# Side-chain replacements in a nanobody against a Lactococcus rhodanese-like protein

The surface covered by this nanobody consisted mostly of loops, with contributions from helix and strand. It combined nonpolar side chains with an aspartate and several lysines and arginines, and belonged to a rhodanese-like domain-containing protein from Lactococcus.

Target sequence: MFHIFRQRKTITMPVLLQKLNKGRPVVGDVRERSEYEAGHLKGVRNVPLKELNQLSLANDTPVYVLCQSGKRSKQAYKTLEKKGMIVLDVEGGMNTYKGRVVK

Starting nanobody: QVQLQESGGGLVQAGGSLRLSCAASGFTVSDYWMGWYRQAPGKEREFVALIDDDGEIFYADSVKGRFTISRDNAKNTVYLQMNSLKPEDTAVYYCARIDIDGHDVTRYWGQGTQVTVSS

Folding the sequences together gives this model.
Amino acid sequence: MFHIFRQRKTITMPVLLQKLNKGRPVVGDVRERSEYEAGHLKGVRNVPLKELNQLSLANDTPVYVLCQSGKRSKQAYKTLEKKGMIVLDVEGGMNTYKGRVVK
Amino acid sequence: QVQLQESGGGLVQAGGSLRLSCAASGFTVSDYWMGWYRQAPGKEREFVALIDDDGEIFYADSVKGRFTISRDNAKNTVYLQMNSLKPEDTAVYYCARIDIDGHDVTRYWGQGTQVTVSS
């Protein structure tokens, strides 16, 4: 049987927040730097879409990606997954987050 | 004293099945990312399947639909069910506990079990 479409691996923001509270997952905020600097989740890095090809991580290191609405992180997910990485997309991105941000 | 002991490897014909087991001691498997990796001669070790501390499962593209990772928390054991085996699946298979702390990723390996798939 030929698989011609794949379900994207996703998590919700509450689950991501639990993982951030329990440990230090690798989380990439793929918004532009100005969006990131205006307010972002504590414990995440800024990796804008244009810089995604420069990400240097082992293929077996899990990476969570998020953006504002989920649209750009869906694109980031596809790019990283095609490179053989283990990736999870945070559904709805920062739009689903109601807590405090850091600058 | 973290210990991982793999078993269940062997020689099998193409199209066959094997079930690998990884018995863990010194820690609880459901508290960690656990995984199966493999290394063929002359190649780098590559991930095969992972299960995270919340039970989310990931597979390498080369094994999707053929391999199934699972765990039995009562036995503190992680399994890899390998179906529809191909000669390119021939490798030493390693169980791993994976500690992730930002970009600091530490893997604790078992001794490995040989899987050989003949055509």

All structures and binding changes described here were computed, and none was measured in the lab. Numbering runs sequentially along each chain, without an antibody scheme, and CDR1 to CDR3 are the nanobody's binding loops.

## Ile100→Trp

Ile100 in CDR3, which rested against target Pro62, was replaced with tryptophan. Predicted binding was weaker. The mutant could not be placed reliably on the target, perhaps because the broad indole ring did not fit.

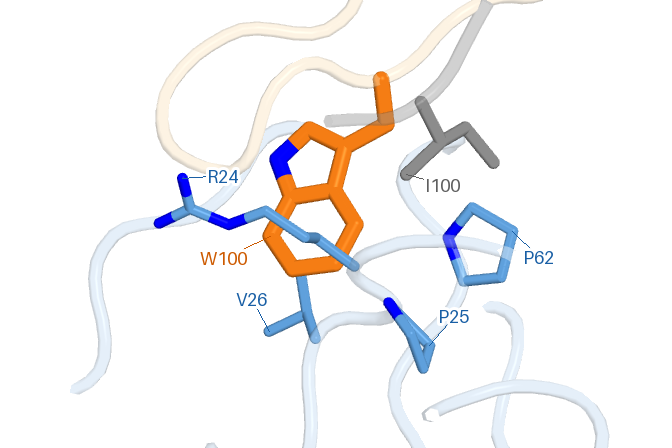
Ile100→Trp overlaid on the earlier pose, with the old side chain gray, the new one orange and target Arg24, Pro25, Val26 and Pro62 blue. Only one of the repeated predictions is pictured each time, with dashes for its possible hydrogen bonds; the description keeps to bonds found in a majority of the models.

## Leu50→Trp and His103→Gly

Tryptophan replaced CDR2 Leu50, which touched target Ile86. Glycine replaced CDR3 His103, which lay against target Val26, Arg45 and Leu57 and hydrogen-bonded to that arginine. The pair was predicted to destabilize the complex. No dependable pose emerged; crowding by tryptophan was plausible, though not tested separately.

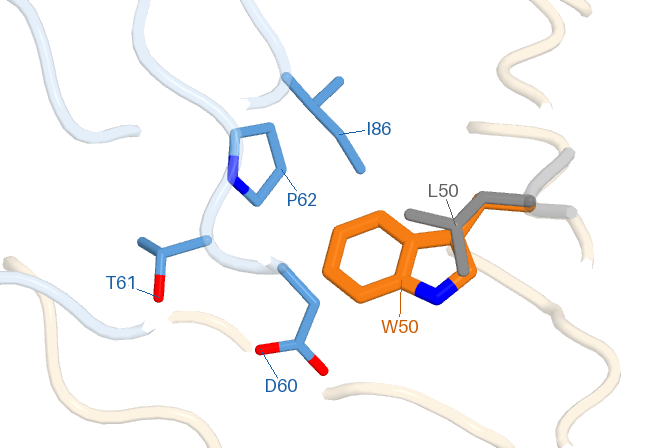
Leu50→Trp beside target Asp60, Thr61, Pro62 and Ile86.

## Trp33→Tyr and His103→Gly

This mutant combined the same histidine removal with tyrosine in place of CDR1 Trp33, a neighbor of target Pro62. Predicted binding was stronger, making this the best design so far.

Tyr33 still met Pro62, while Gly103 only grazed target Val26 and Leu57. Binder Leu50 gained contact with target Pro62, and binder Ile100 with target Thr61. CDR2 lost the Asp53 salt bridge to target Lys19, along with the bonds from Glu56 and Ile57 to target Lys9. Smaller side chains may have let the nanobody settle differently, but neither replacement could be credited alone.

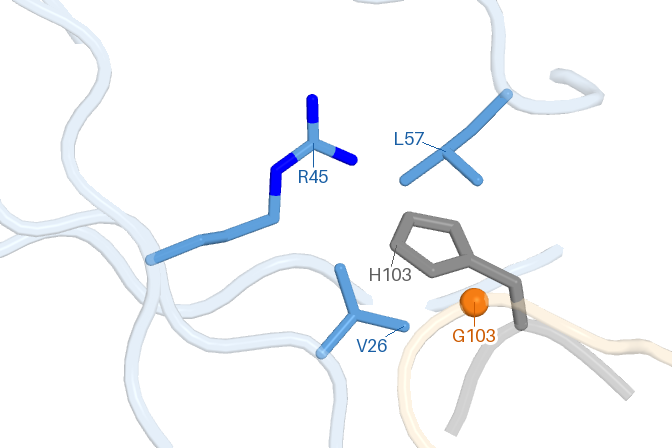
His103→Gly with target Val26, Arg45 and Leu57.

## Asp101→Trp

CDR3 Asp101, which leaned on target Arg24 and formed a salt bridge with it, became tryptophan. Predicted binding was much weaker, and the pose was uncertain. The replacement probably both removed a charge pair and added awkward bulk.

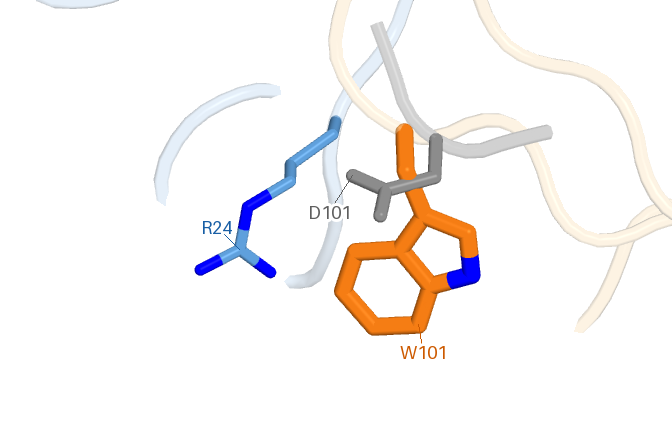
Asp101→Trp next to target Arg24.

## Ile100→Tyr

Binder Ile100, by now touching target Thr61, was changed to tyrosine. This was predicted to stabilize the complex and was carried forward.

Tyr100 lay across target Thr61 and Pro62 and hydrogen-bonded to the Asp60 backbone. A flat ring tipped with a hydroxyl apparently suited this loop better than isoleucine or the larger tryptophan. Elsewhere, binder Tyr33 gained a hydrogen bond to target Tyr64 and binder Asp53 regained target Lys19, although binder Asp54 lost its salt bridge to target Lys22.

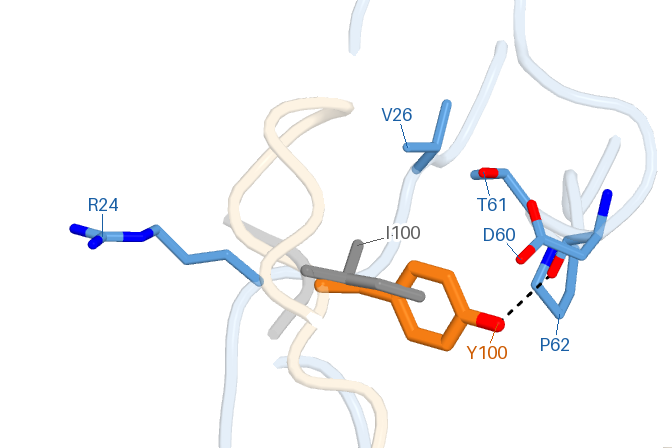
Ile100→Tyr among target Arg24, Val26, Asp60, Thr61 and Pro62.

## Arg107→Glu

Glutamate replaced CDR3 Arg107, the salt-bridge partner of target Asp60. The result was far weaker predicted binding, with no trustworthy pose. Reversing the charge likely turned attraction into repulsion.

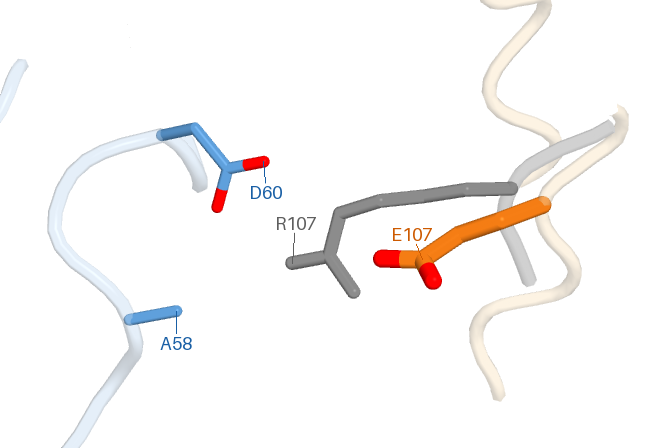
Arg107→Glu overlaid on the earlier pose, near target Ala58 and Asp60.

## Asp52→Thr

In CDR2, Asp52 paired with target Lys19 on a helix. Replacing it with threonine weakened predicted binding. Thr52 made no lasting contact, and a new hydrogen bond from binder Tyr33 to that lysine apparently did not make up for the missing charge.

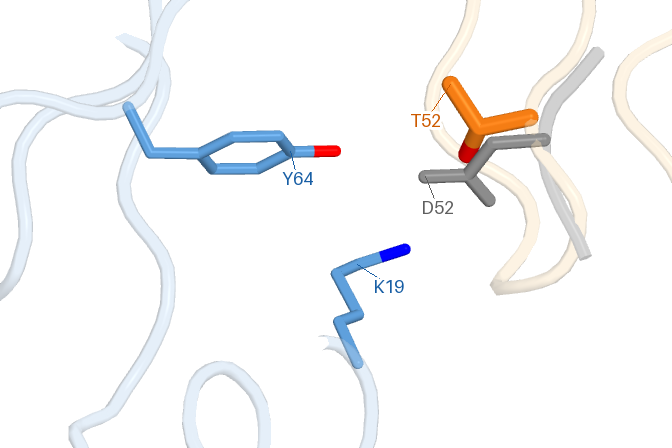
Asp52→Thr with target Lys19 and Tyr64.

## Glu56→Arg and Phe58→Pro

Arginine replaced CDR2 Glu56, which formed a salt bridge with target Lys9, and proline replaced nearby Phe58, which covered target Lys9, Ile86 and Leu88. Together they were predicted to destabilize the complex greatly. The binding geometry was unresolved. Charge repulsion, lost aromatic packing or a backbone distorted by proline could each have contributed.

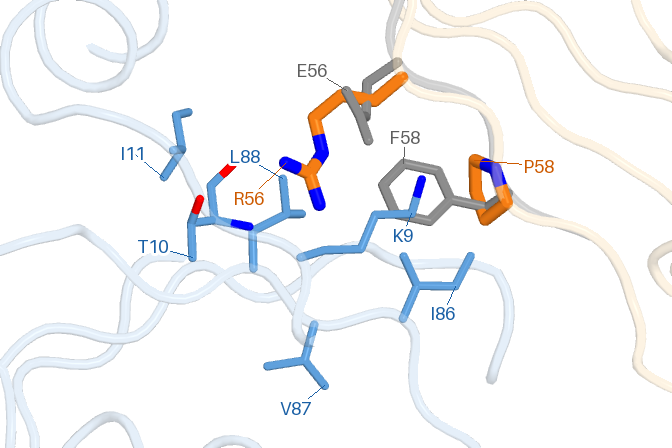
Glu56→Arg and Phe58→Pro overlaid on the earlier pose, near target Lys9, Ile86 and Leu88.

## Leu50→Tyr

Binder Leu50, now against target Pro62, became tyrosine. Predicted binding was much weaker, and no convincing placement was found. Together with the earlier mutant carrying tryptophan here, this suggested little room for an aromatic ring.

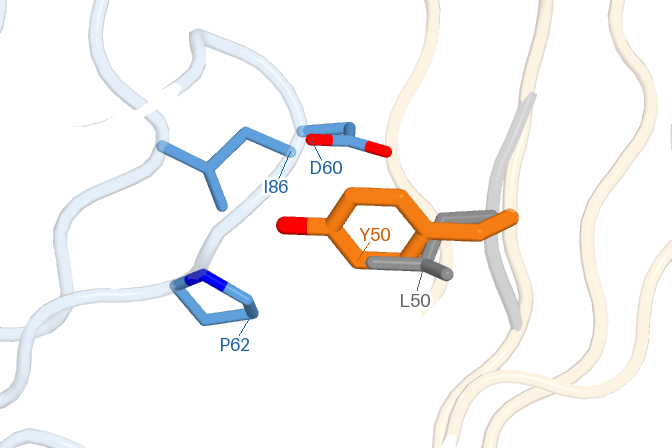
Leu50→Tyr overlaid on the earlier pose, beside target Asp60, Pro62 and Ile86.

## Tyr100→Asn and Gly102→Gln

Asparagine replaced binder Tyr100, which held the target's Asp60–Pro62 stretch. Glutamine replaced binder Gly102, whose backbone hydrogen-bonded to target Arg24 and Arg45. This mutant had far weaker predicted binding.

Asn100 only brushed the target, and Gln102 kept the Arg45 bond but lost the one to Arg24. Binder Tyr33 also lost its hydrogen bond, and Asp53 its salt bridges, despite new contacts elsewhere in CDR2. Losing the ring, glycine's flexibility or both may have been responsible.

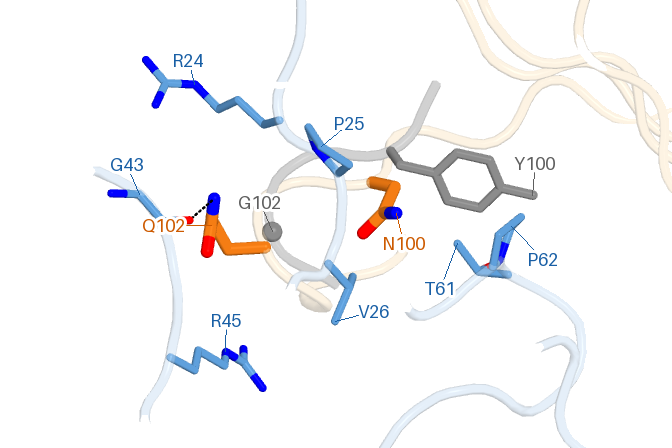
Tyr100→Asn and Gly102→Gln with target Arg24, Val26, Arg45, Thr61 and Pro62.

## Asp101→Arg

Binder Asp101, still paired with target Arg24, was changed to arginine. The replacement was predicted to destabilize the complex. Arg101 hardly reached Arg24, consistent with the loss of a favorable charge pair.

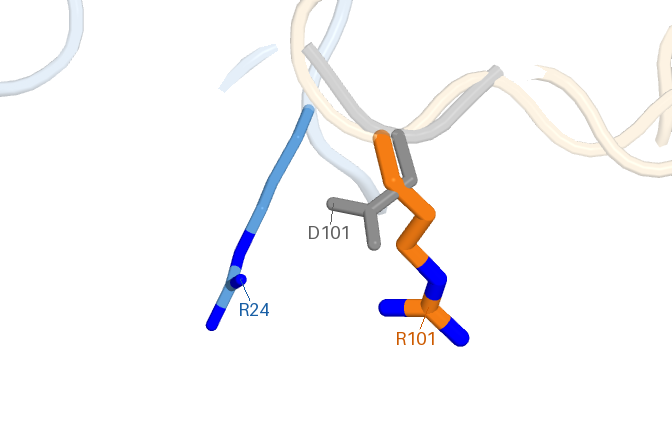
Asp101→Arg next to target Arg24.

## Tyr33→Asp

Aspartate replaced binder Tyr33, which sat against target Pro62 and hydrogen-bonded to target Tyr64. Predicted binding became much weaker. The new contacts were uncertain, but a short, charged side chain was probably a poor substitute for a ring against proline.

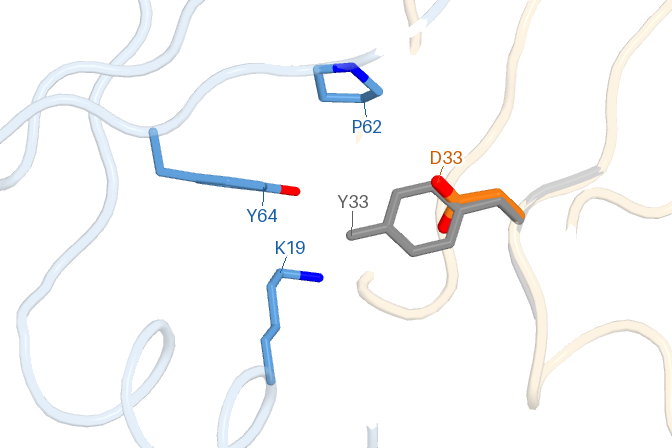
Tyr33→Asp overlaid on the earlier pose, with target Lys19, Pro62 and Tyr64.

## Tyr100→Leu

Leucine took the place of binder Tyr100, which contacted target Asp60, Thr61 and Pro62. A large destabilization was predicted, without a reliable pose. Leucine offered neither ring nor hydroxyl, suggesting that hydrophobicity alone was insufficient here.

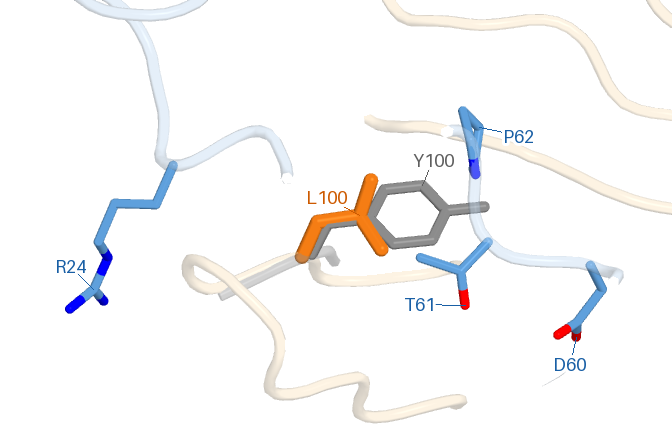
Tyr100→Leu among target Arg24, Asp60, Thr61 and Pro62.

## Asp101→Ala

Binder Asp101, the partner of target Arg24, was trimmed to alanine. Predicted binding was weaker, and Ala101 made only glancing contact with the arginine. Small, positive and bulky replacements had all fared worse, which pointed to the carboxylate itself as the useful feature.

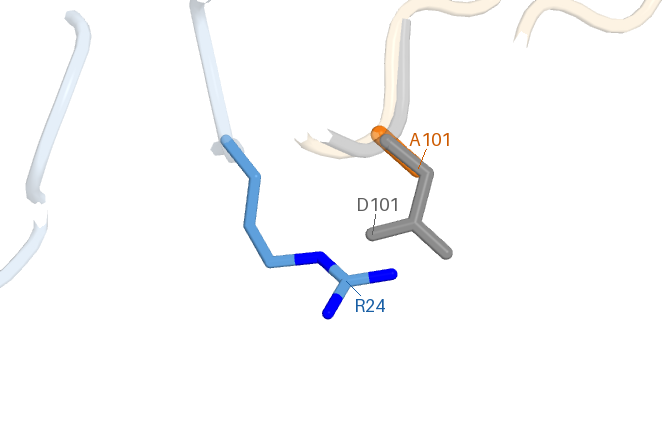
Asp101→Ala next to target Arg24.

## Val105→Ser

CDR3 Val105, which only skimmed target Thr61, became serine. Predicted binding was essentially unchanged, and the best design so far kept valine. Ser105 had no persistent target contact, so this side chain probably contributed little.

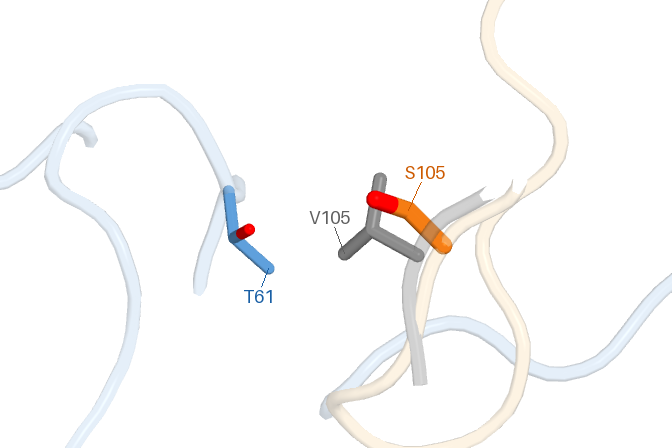
Val105→Ser near target Thr61.

## Ile98→Leu

Ile98 in CDR3, which had no consistent contact with the target, was replaced by its isomer leucine. Predicted binding was stronger, and the replacement was kept. Leu98 just reached target Asp60, while binder Glu56 lost its packing against target Lys9. These contacts did not explain the gain.

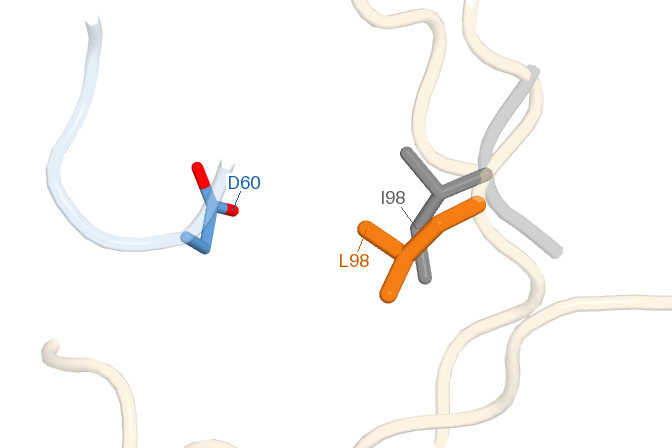
Ile98→Leu near target Asp60.

## Phe58→Tyr

Binder Phe58, lying against target Lys9, Ile86 and Leu88, gained a hydroxyl by becoming tyrosine. This was predicted to destabilize the complex. Tyr58 touched the same residues, so the contacts gave no explanation, though placing a polar group by a nonpolar patch may have carried a cost.

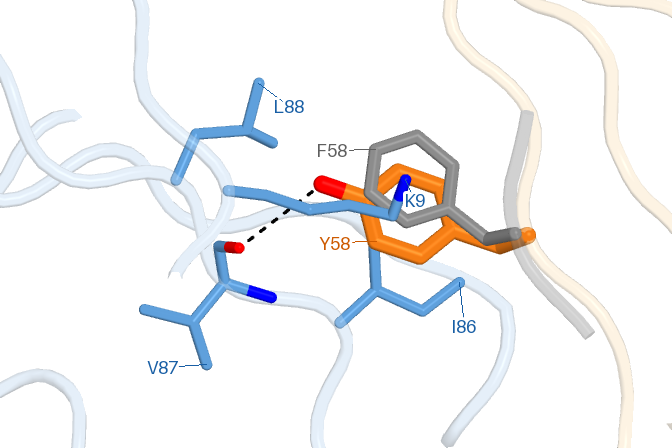
Phe58→Tyr with target Lys9, Ile86, Val87 and Leu88.

## The final design and the target's preferences

The best design overall carried Trp33→Tyr, Ile98→Leu, Ile100→Tyr and His103→Gly. Its predicted binding was far stronger than that of the starting nanobody, and its interface was modelled with moderate confidence.

Final nanobody: QVQLQESGGGLVQAGGSLRLSCAASGFTVSDYYMGWYRQAPGKEREFVALIDDDGEIFYADSVKGRFTISRDNAKNTVYLQMNSLKPEDTAVYYCARLDYDGGDVTRYWGQGTQVTVSS

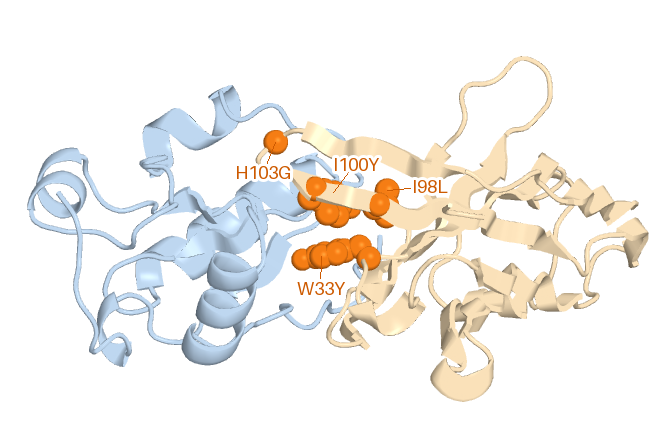
The final complex, with the target pale blue, the binder pale orange and side chains that differ from the start as orange spheres.

The predictions favored a binder that surrounded the target's Asp60–Pro62 loop, with tyrosines at binder positions 33 and 100 for packing and hydrogen bonding, and arginine at 107 for charge pairing. Framework Tyr37 and Phe47 also contacted target Asp60, but were never varied.

Around that loop, they favored acidic side chains opposite the target's basic ones, most clearly binder Asp52 at target Lys19 and binder Asp101 at target Arg24. Phenylalanine at binder position 58 suited target Ile86 and Leu88, and leucine was preferred to isoleucine at binder position 98. Support for binder Glu56, Gly102 and Gly103 came only from paired replacements, while position 105 tolerated serine.

On this computed evidence, the binder changes to avoid were removing or reversing the paired charges, putting aromatic bulk at positions 50 or 101, and giving up the tyrosine at 33 or 100.